# Editing a nanobody against a DUF7674 protein

The target is a DUF7674 domain-containing protein from a Lachnospiraceae bacterium: MEMEYNELINDARKRIPEFDAEYRRQREEDILDADSGVHVVFAYAFVPIAVKAAESDDKNLQKEVFGFIEDMAKEKDKAVSEVCDFTVMEGLRDEVSEDILKPLLGRESLLSLSAVSGYMNAGG

The starting binder is a 117-residue nanobody: QVQLQESGGGLVEAGGSLRLSCLGSGLVLDLNKVGWFRQAPGKEREFVASINWITGRTNYADSVKGRFTISRDNAKNTVYLQMSSLKPEDTAVYYCAGRLLIGEYVWGQGTQVTVSS

Computed backbone of the complex, before any changes:
Amino acid sequence: MEMEYNELINDARKRIPEFDAEYRRQREEDILDADSGVHVVFAYAFVPIAVKAAESDDKNLQKEVFGFIEDMAKEKDKAVSEVCDFTVMEGLRDEVSEDILKPLLGRESLLSLSAVSGYMNAGG
Amino acid sequence: QVQLQESGGGLVEAGGSLRLSCLGSGLVLDLNKVGWFRQAPGKEREFVASINWITGRTNYADSVKGRFTISRDNAKNTVYLQMSSLKPEDTAVYYCAGRLLIGEYVWGQGTQVTVSS
């Protein structure tokens, strides 16, 4: 089944219980609301869970999170792959070393990581 | 969408302090990072400091570490650069820049900082 941009939040909530819990927490705390966009929701709720997964020994959480990231990276729809590239992968690279990330990434996620690795921090 | 406005520049003696402000307006939740860059006459624009809008993580150029502090007040949509122990070589136009979650940049207009010896 192809991932669709407008379903990404719901798809992630279904596949990753820990992301669902974090999303619900941020909704209850009024950090996020029903109008928060996909990039915002992924930056605020998904990326922290992905950082946690990358830095933990929790193999199930790693499989859930990085499997979802790889599925986004495979999508031909630019709206989906841009969430992966600009929000998820850039966020992960800022917080987690490449040595930790690379073993967790699939083929398309590795291509995404390579594309963002040339960025200067806050560069113009 | 997102607009940035700098303030707080001016003339200061060496060893002195200034605080720059960068006010964001519009869709500020779209910001990933906000940072300061500077450009002296005849030189390329260089990174000074940044703060992650979401996590608060900071980063600094080596030339300013220990002297400059970047901070944020998300309730006021404002990022500050507290500059201390200023040197003549800190003289430049200081630009606020925002990195958006969609990968684009937005820039302020710049504010002049002049440090006299």

The target site has a largely hydrophobic patch (H39, V40, A43, Y44), an acidic helical stretch (E90, D94, E95) and a loop spanning Y119 to A122. Numbering runs sequentially along each chain, without an antibody scheme.

Every structure and effect on binding here is computed, not measured. Each trial edits the current lead, the best binder so far, and only improvements carry forward.

## Trial 1: L29R/D30L/N32R

In CDR1, L29 rests against target V40 and Y44, while D30 and N32 graze target V40 and E90, respectively. Should L29R/D30L/N32R be avoided?

Prediction: No, modelled binding improves greatly, and this becomes the current lead.

R29 hydrogen-bonds to the target's I31 backbone, L30 stays peripheral, and R32 forms salt bridges with target E90 and D94. Adding positive charge beside these acids plausibly helps, though no edit is tested alone.

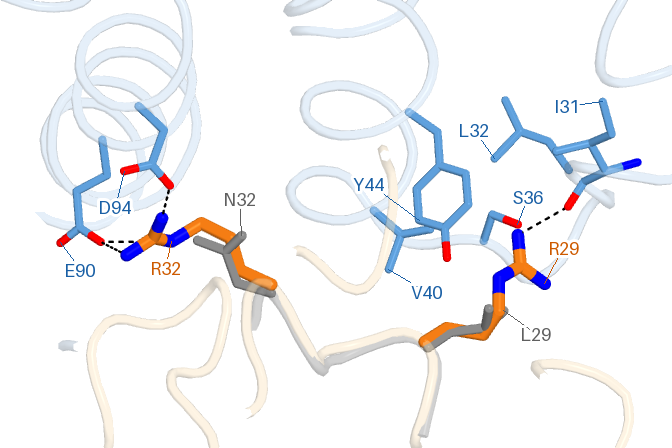
L29R and N32R near target I31, V40, Y44, E90 and D94, with old side chains gray, new ones orange and target residues blue. Here and below, any dashes link polar atoms that lie close in one sampled model; the text follows the consensus of the predictions, so the two can differ.

## Trial 2: L30S/I54F/G103D

I54 in CDR2 sits against target A43 and Y44. L30 skims target V40, and G103 in CDR3 skims target F86. If we introduce L30S/I54F/G103D, should we expect improvement?

Prediction: No, expect a steep decline.

The binder cannot be placed reliably. Phenylalanine may be too bulky at 54, but either other edit could be responsible.

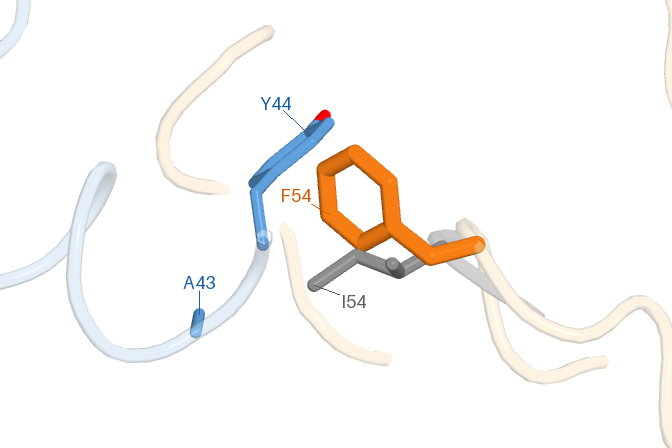
I54F overlaid on the earlier pose, beside target A43 and Y44.

## Trial 3: L101F/E104S/Y105V

In CDR3, L101 nestles against target H39, V40 and A43, its backbone hydrogen-bonding to H39 and T87. Binder E104 and Y105 have no consistent partners. Does L101F/E104S/Y105V give better affinity than the current lead?

Prediction: No, predicted affinity is far poorer.

No dependable binding arrangement emerges. One possibility is that an aromatic ring overfills the space leucine occupies.

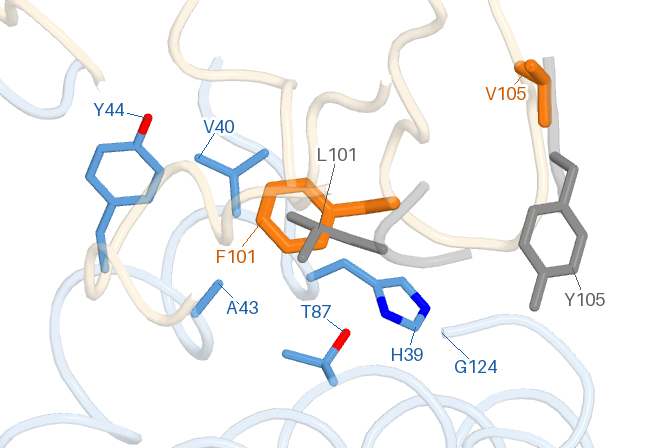
L101F and Y105V, with target H39, V40, A43, Y44 and T87.

## Trial 4: R29K/G103V

R29 bonds to the target's I31 backbone, and G103 lies at the edge of target F86. Should R29K/G103V be avoided?

Prediction: Yes, computed binding drops sharply.

K29 keeps the bond, and V103 meets target F86 and Y119. However, binder L101 loses its backbone hydrogen bonds and I102 leaves target H39. Replacing flexible glycine with branched valine may distort CDR3, although the lysine could also contribute.

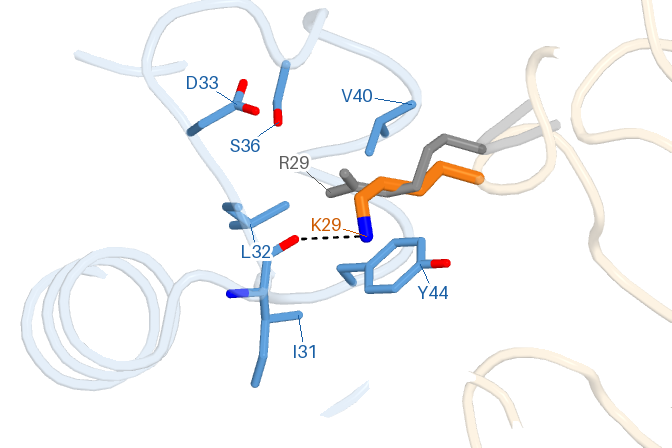
R29K among target I31, L32, D33, V40 and Y44.

## Trial 5: R32H/I54V/L101G

R32 pairs with target E90 and D94, while binder I54 and L101 cover the hydrophobic patch. Would R32H/I54V/L101G improve the binder?

Prediction: No, expect a large decline.

The binder's position becomes uncertain. Histidine is mostly neutral and the other edits remove nonpolar surface, so both charge pairing and packing could suffer.

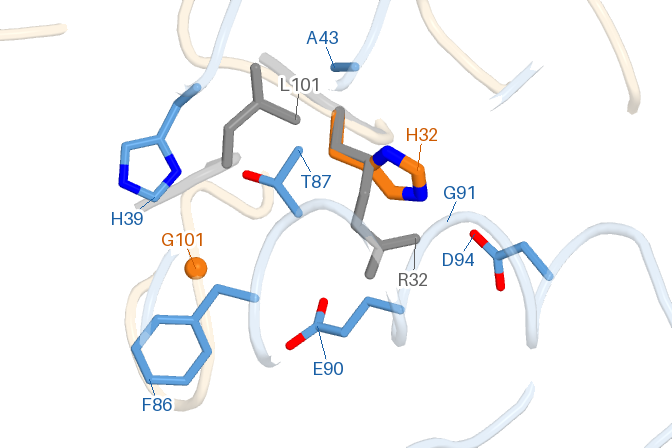
R32H and L101G overlaid on the earlier pose, with target H39, A43, T87, E90 and D94.

## Trial 6: N52D/I54F/I102M

N52 in CDR2 brushes target D94 and E95, I54 contacts target A43 and Y44, and I102 in CDR3 leans on target H39. Does N52D/I54F/I102M raise affinity?

Prediction: No, expected affinity is much lower.

The modelled complex is too uncertain to read. Aspartate may repel the nearby acids. I54F also appears in trial 2, making it a suspect without isolating it.

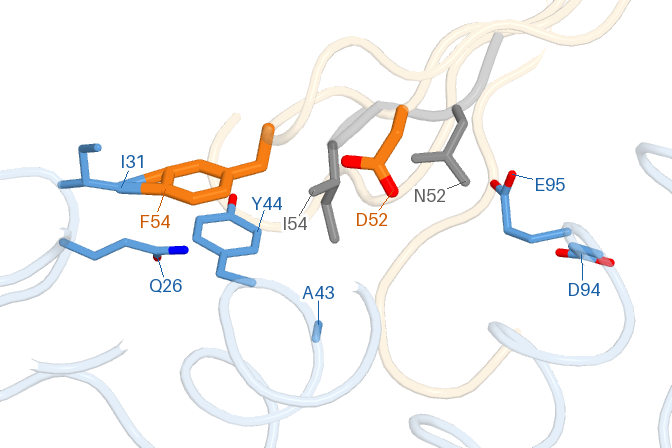
I54F and N52D, with target A43, Y44, D94 and E95.

## Trial 7: R99E/L101I/Y105L

In CDR3, R99 forms a salt bridge with target E90, L101 sits on the hydrophobic patch, and Y105 has no stable partner. Should R99E/L101I/Y105L be avoided?

Prediction: Yes, predicted binding falls substantially.

E99 puts a negative charge beside target E90, and I101 retains packing but lacks the backbone hydrogen bonds. These costs probably outweigh new contacts, such as L105 against target Y119.

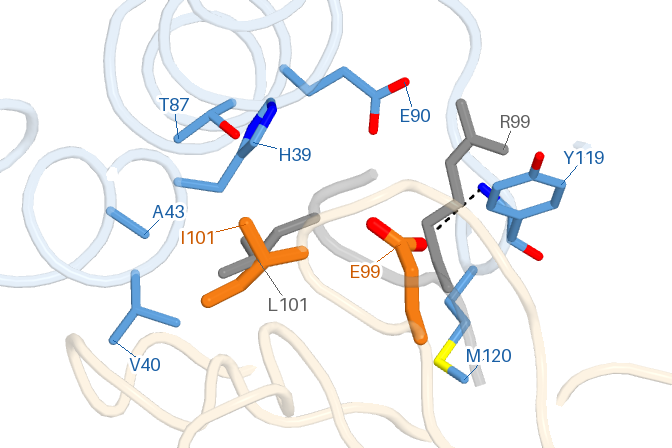
L101I and R99E, with target H39, V40, A43, T87, E90 and Y119.

## Trial 8: T55N

T55 in CDR2 rests against target E95. If we introduce T55N, should the binder improve?

Prediction: Yes, improvement is expected, and T55N joins the current lead.

N55 hydrogen-bonds to target E95, suggesting that its amide reaches the acid better than threonine's hydroxyl does. Binder K33 also gains contacts with target Y119, M120 and N121.

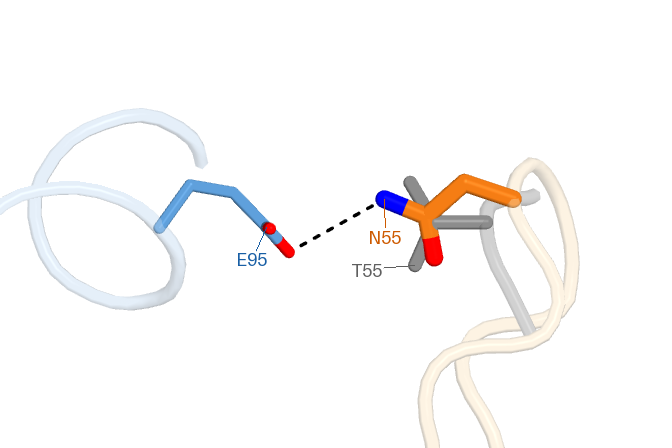
T55N beside target E95.

## Trial 9: V34W/R99F/I102N

V34 in CDR1 grazes target M120, R99 bonds to target E90 and Y119, and I102 contacts target H39. Does V34W/R99F/I102N strengthen binding?

Prediction: No, modelled binding is far weaker.

There is no trustworthy pose to inspect. Phenylalanine cannot form R99's salt bridge, and tryptophan may crowd the nanobody's own fold.

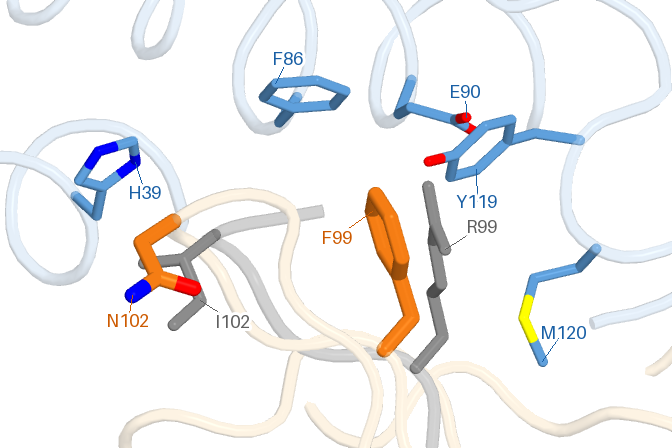
R99F and I102N, with target H39, F86, E90 and Y119.

## Trial 10: R99L

Besides pairing with target E90, R99 lies against target Y119 and hydrogen-bonds to it. Should R99L be avoided?

Prediction: Yes, computed binding drops steeply.

The new contacts are uncertain, but this lone edit shows that the position matters. Leucine presumably lacks the charge and reach needed here.

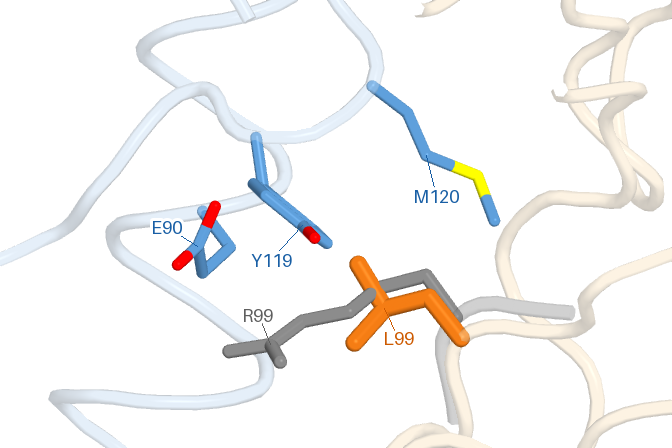
R99L near target E90, Y119 and M120.

## Trial 11: K33H

K33 in CDR1 forms a salt bridge with target D94, touches M120, and hydrogen-bonds to N121 and the Y119 backbone. Should we expect K33H to help?

Prediction: No, expect a major decline.

H33 only brushes target D94, and binder framework residues F37 and F47 lose contacts with the target loop. Lysine's long, charged side chain appears to tie the acidic helix and loop to the binder.

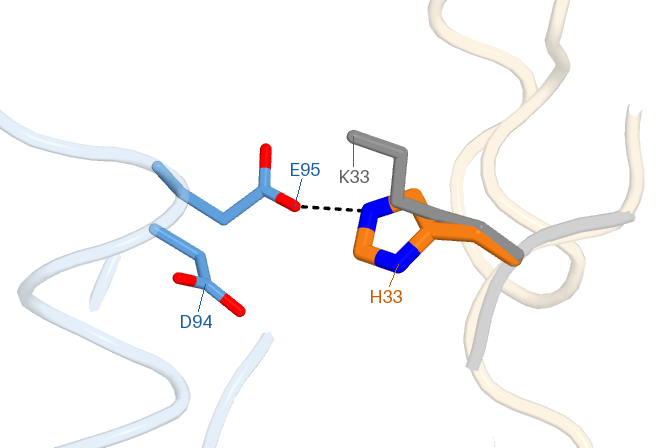
K33H near target D94 and E95, with the old binder overlaid on the new pose.

## Trial 12: R32K/R57G/N59M

R32 pairs with target E90 and D94. In CDR2, R57 bonds to target E95 and the D94 backbone, while N59 skims the target loop. Does R32K/R57G/N59M give better affinity?

Prediction: No, predicted affinity is much poorer.

The binder finds no convincing placement. Glycine removes a charged side chain, and lysine may not span two acids as arginine does.

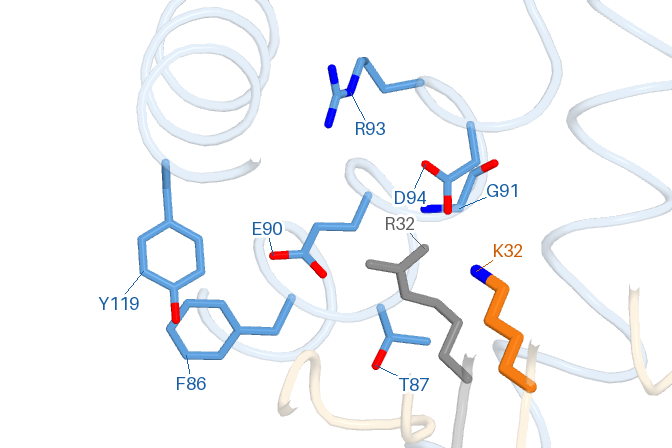
R32K among target T87, E90, G91 and D94.

## Trial 13: G35Y/R57S/L101V

G35 in CDR1 lightly touches target M120, R57 pairs with target E95, and L101 covers target H39, V40 and A43. Should G35Y/R57S/L101V be avoided?

Prediction: Yes, modelled binding drops.

Y35 finds no lasting partner, S57 lacks the salt bridge, and V101 keeps its backbone bonds but loses target V40. Binder K33 also releases the target loop. A new hydrogen bond from N52 to target E95 apparently cannot compensate.

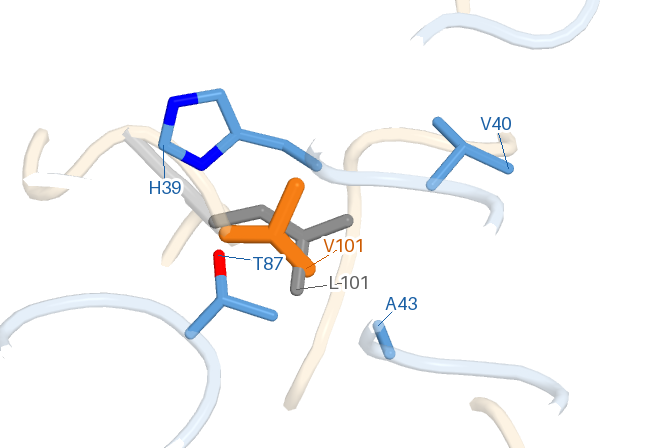
L101V beside target H39, V40, A43 and T87.

## Trial 14: K33Q/G35D/N59Y

K33 engages target D94 and the loop around M120, which binder G35 and N59 only graze. If we introduce K33Q/G35D/N59Y, should we expect a gain?

Prediction: No, expect a large loss.

The binding geometry is unresolved. Removing a positive charge and adding a negative one probably suits this acidic site poorly.

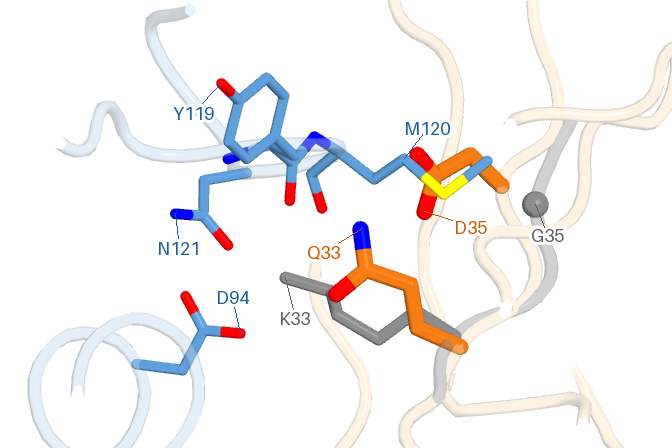
K33Q and G35D overlaid on the earlier pose, with target D94, Y119, M120 and N121.

## Trial 15: R99Y

R99 links CDR3 to target E90 and Y119. Does R99Y give better affinity than the current lead?

Prediction: No, computed affinity is far poorer.

The binder shifts, Y99 makes no consistent contact, and K33 loses the target loop. A neutral ring seems unable to hold the arrangement that arginine supports.

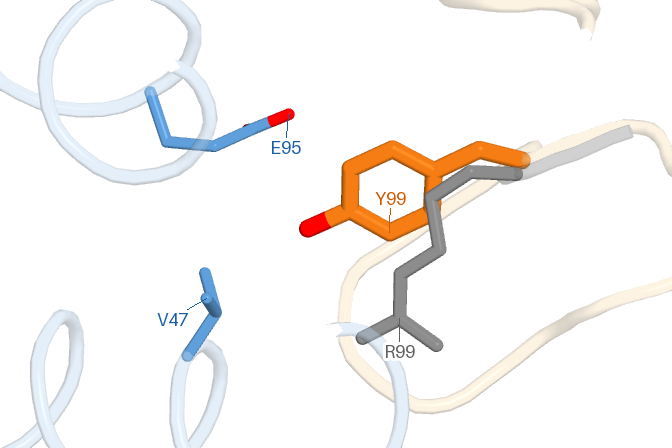
R99Y with target V47 and E95, the old binder overlaid on the new pose.

## Trial 16: V28T/I102T

V28 in CDR1 has no regular target partner, and I102 rests on target H39. Should V28T/I102T be avoided?

Prediction: No, predicted binding improves, and both edits enter the current lead.

T28 remains unengaged, T102 keeps the same partner, and R57 loses its bond to the target's D94 backbone. These contacts do not explain the gain.

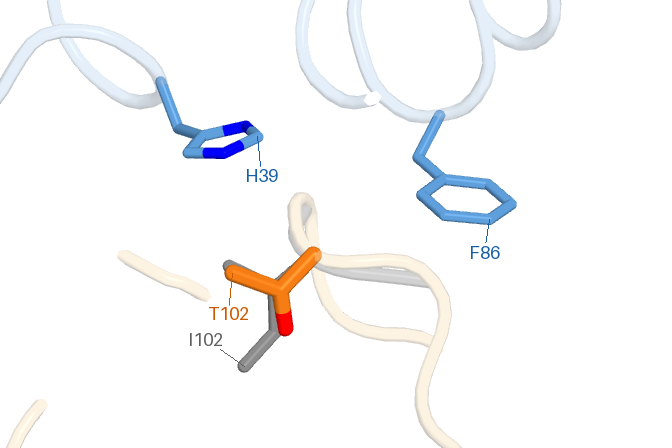
I102T beside target H39 and F86.

## Trial 17: Y105R

In the current lead, Y105 lies against target Y119 and M120. Would introducing Y105R improve the binder?

Prediction: No, expect a decline.

R105 finds no stable contact, and binder K33 loses its hold on those same target residues. An aromatic ring likely suits this surface better than a flexible, charged chain.

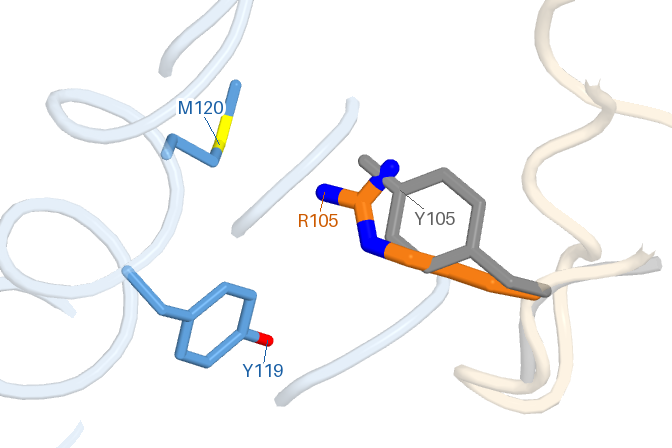
Y105R near target Y119 and M120.

## Trial 18: R99K

R99 pairs with target E90 and lies along Y119. Does R99K increase affinity?

Prediction: No, expected affinity is far lower.

K99 keeps the salt bridge but contacts target M120 instead of Y119, and binder K33 loses hydrogen bonds to the loop. Charge alone appears insufficient, so arginine's reach and flat guanidinium group may matter too.

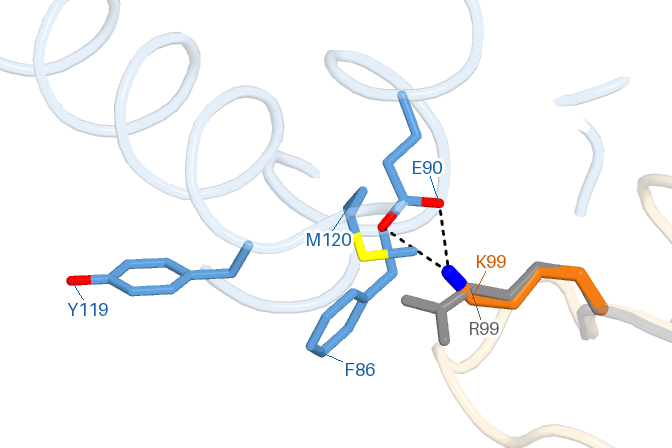
R99K among target F86, E90, Y119 and M120.

## What this target wants from a binder

The best design comes from trial 16. It carries V28T/L29R/D30L/N32R/T55N/I102T and is predicted to bind far better than the start.

Its sequence is: QVQLQESGGGLVEAGGSLRLSCLGSGLTRLLRKVGWFRQAPGKEREFVASINWINGRTNYADSVKGRFTISRDNAKNTVYLQMSSLKPEDTAVYYCAGRLLTGEYVWGQGTQVTVSS

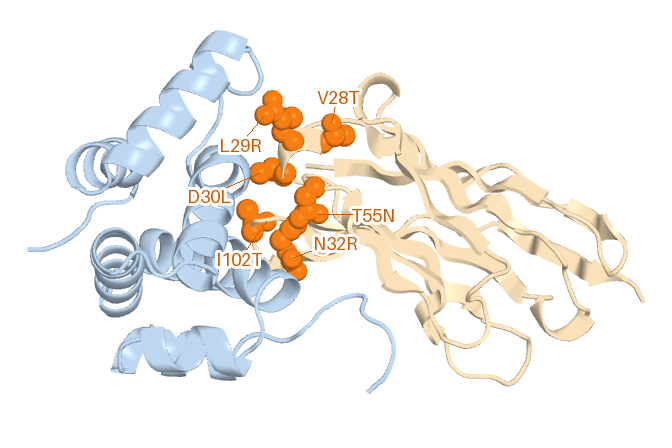
The final complex, with the target pale blue, the binder pale orange and side chains that differ from the start as orange spheres.

The predictions favor positive charges facing the target's acids: binder R32 at E90 and D94, K33 at D94, R57 at E95 and R99 at E90. Single edits give the firmest support for K33 and R99, as well as for a hydrogen-bonding asparagine at binder position 55.

At the hydrophobic patch, they favor medium-sized aliphatic side chains, binder I54 and L101, with R29 and T102 alongside, though this evidence comes from combined edits. The target loop appears to suit aromatic packing from binder Y105, F37 and F47, together with K33's hydrogen bonds.

The predictions argue against replacing binder R99, even with lysine, or trading Y105's ring for arginine. More tentatively, they disfavor adding acids near the acidic helix, resizing binder positions 54 and 101, and giving G103 a side chain.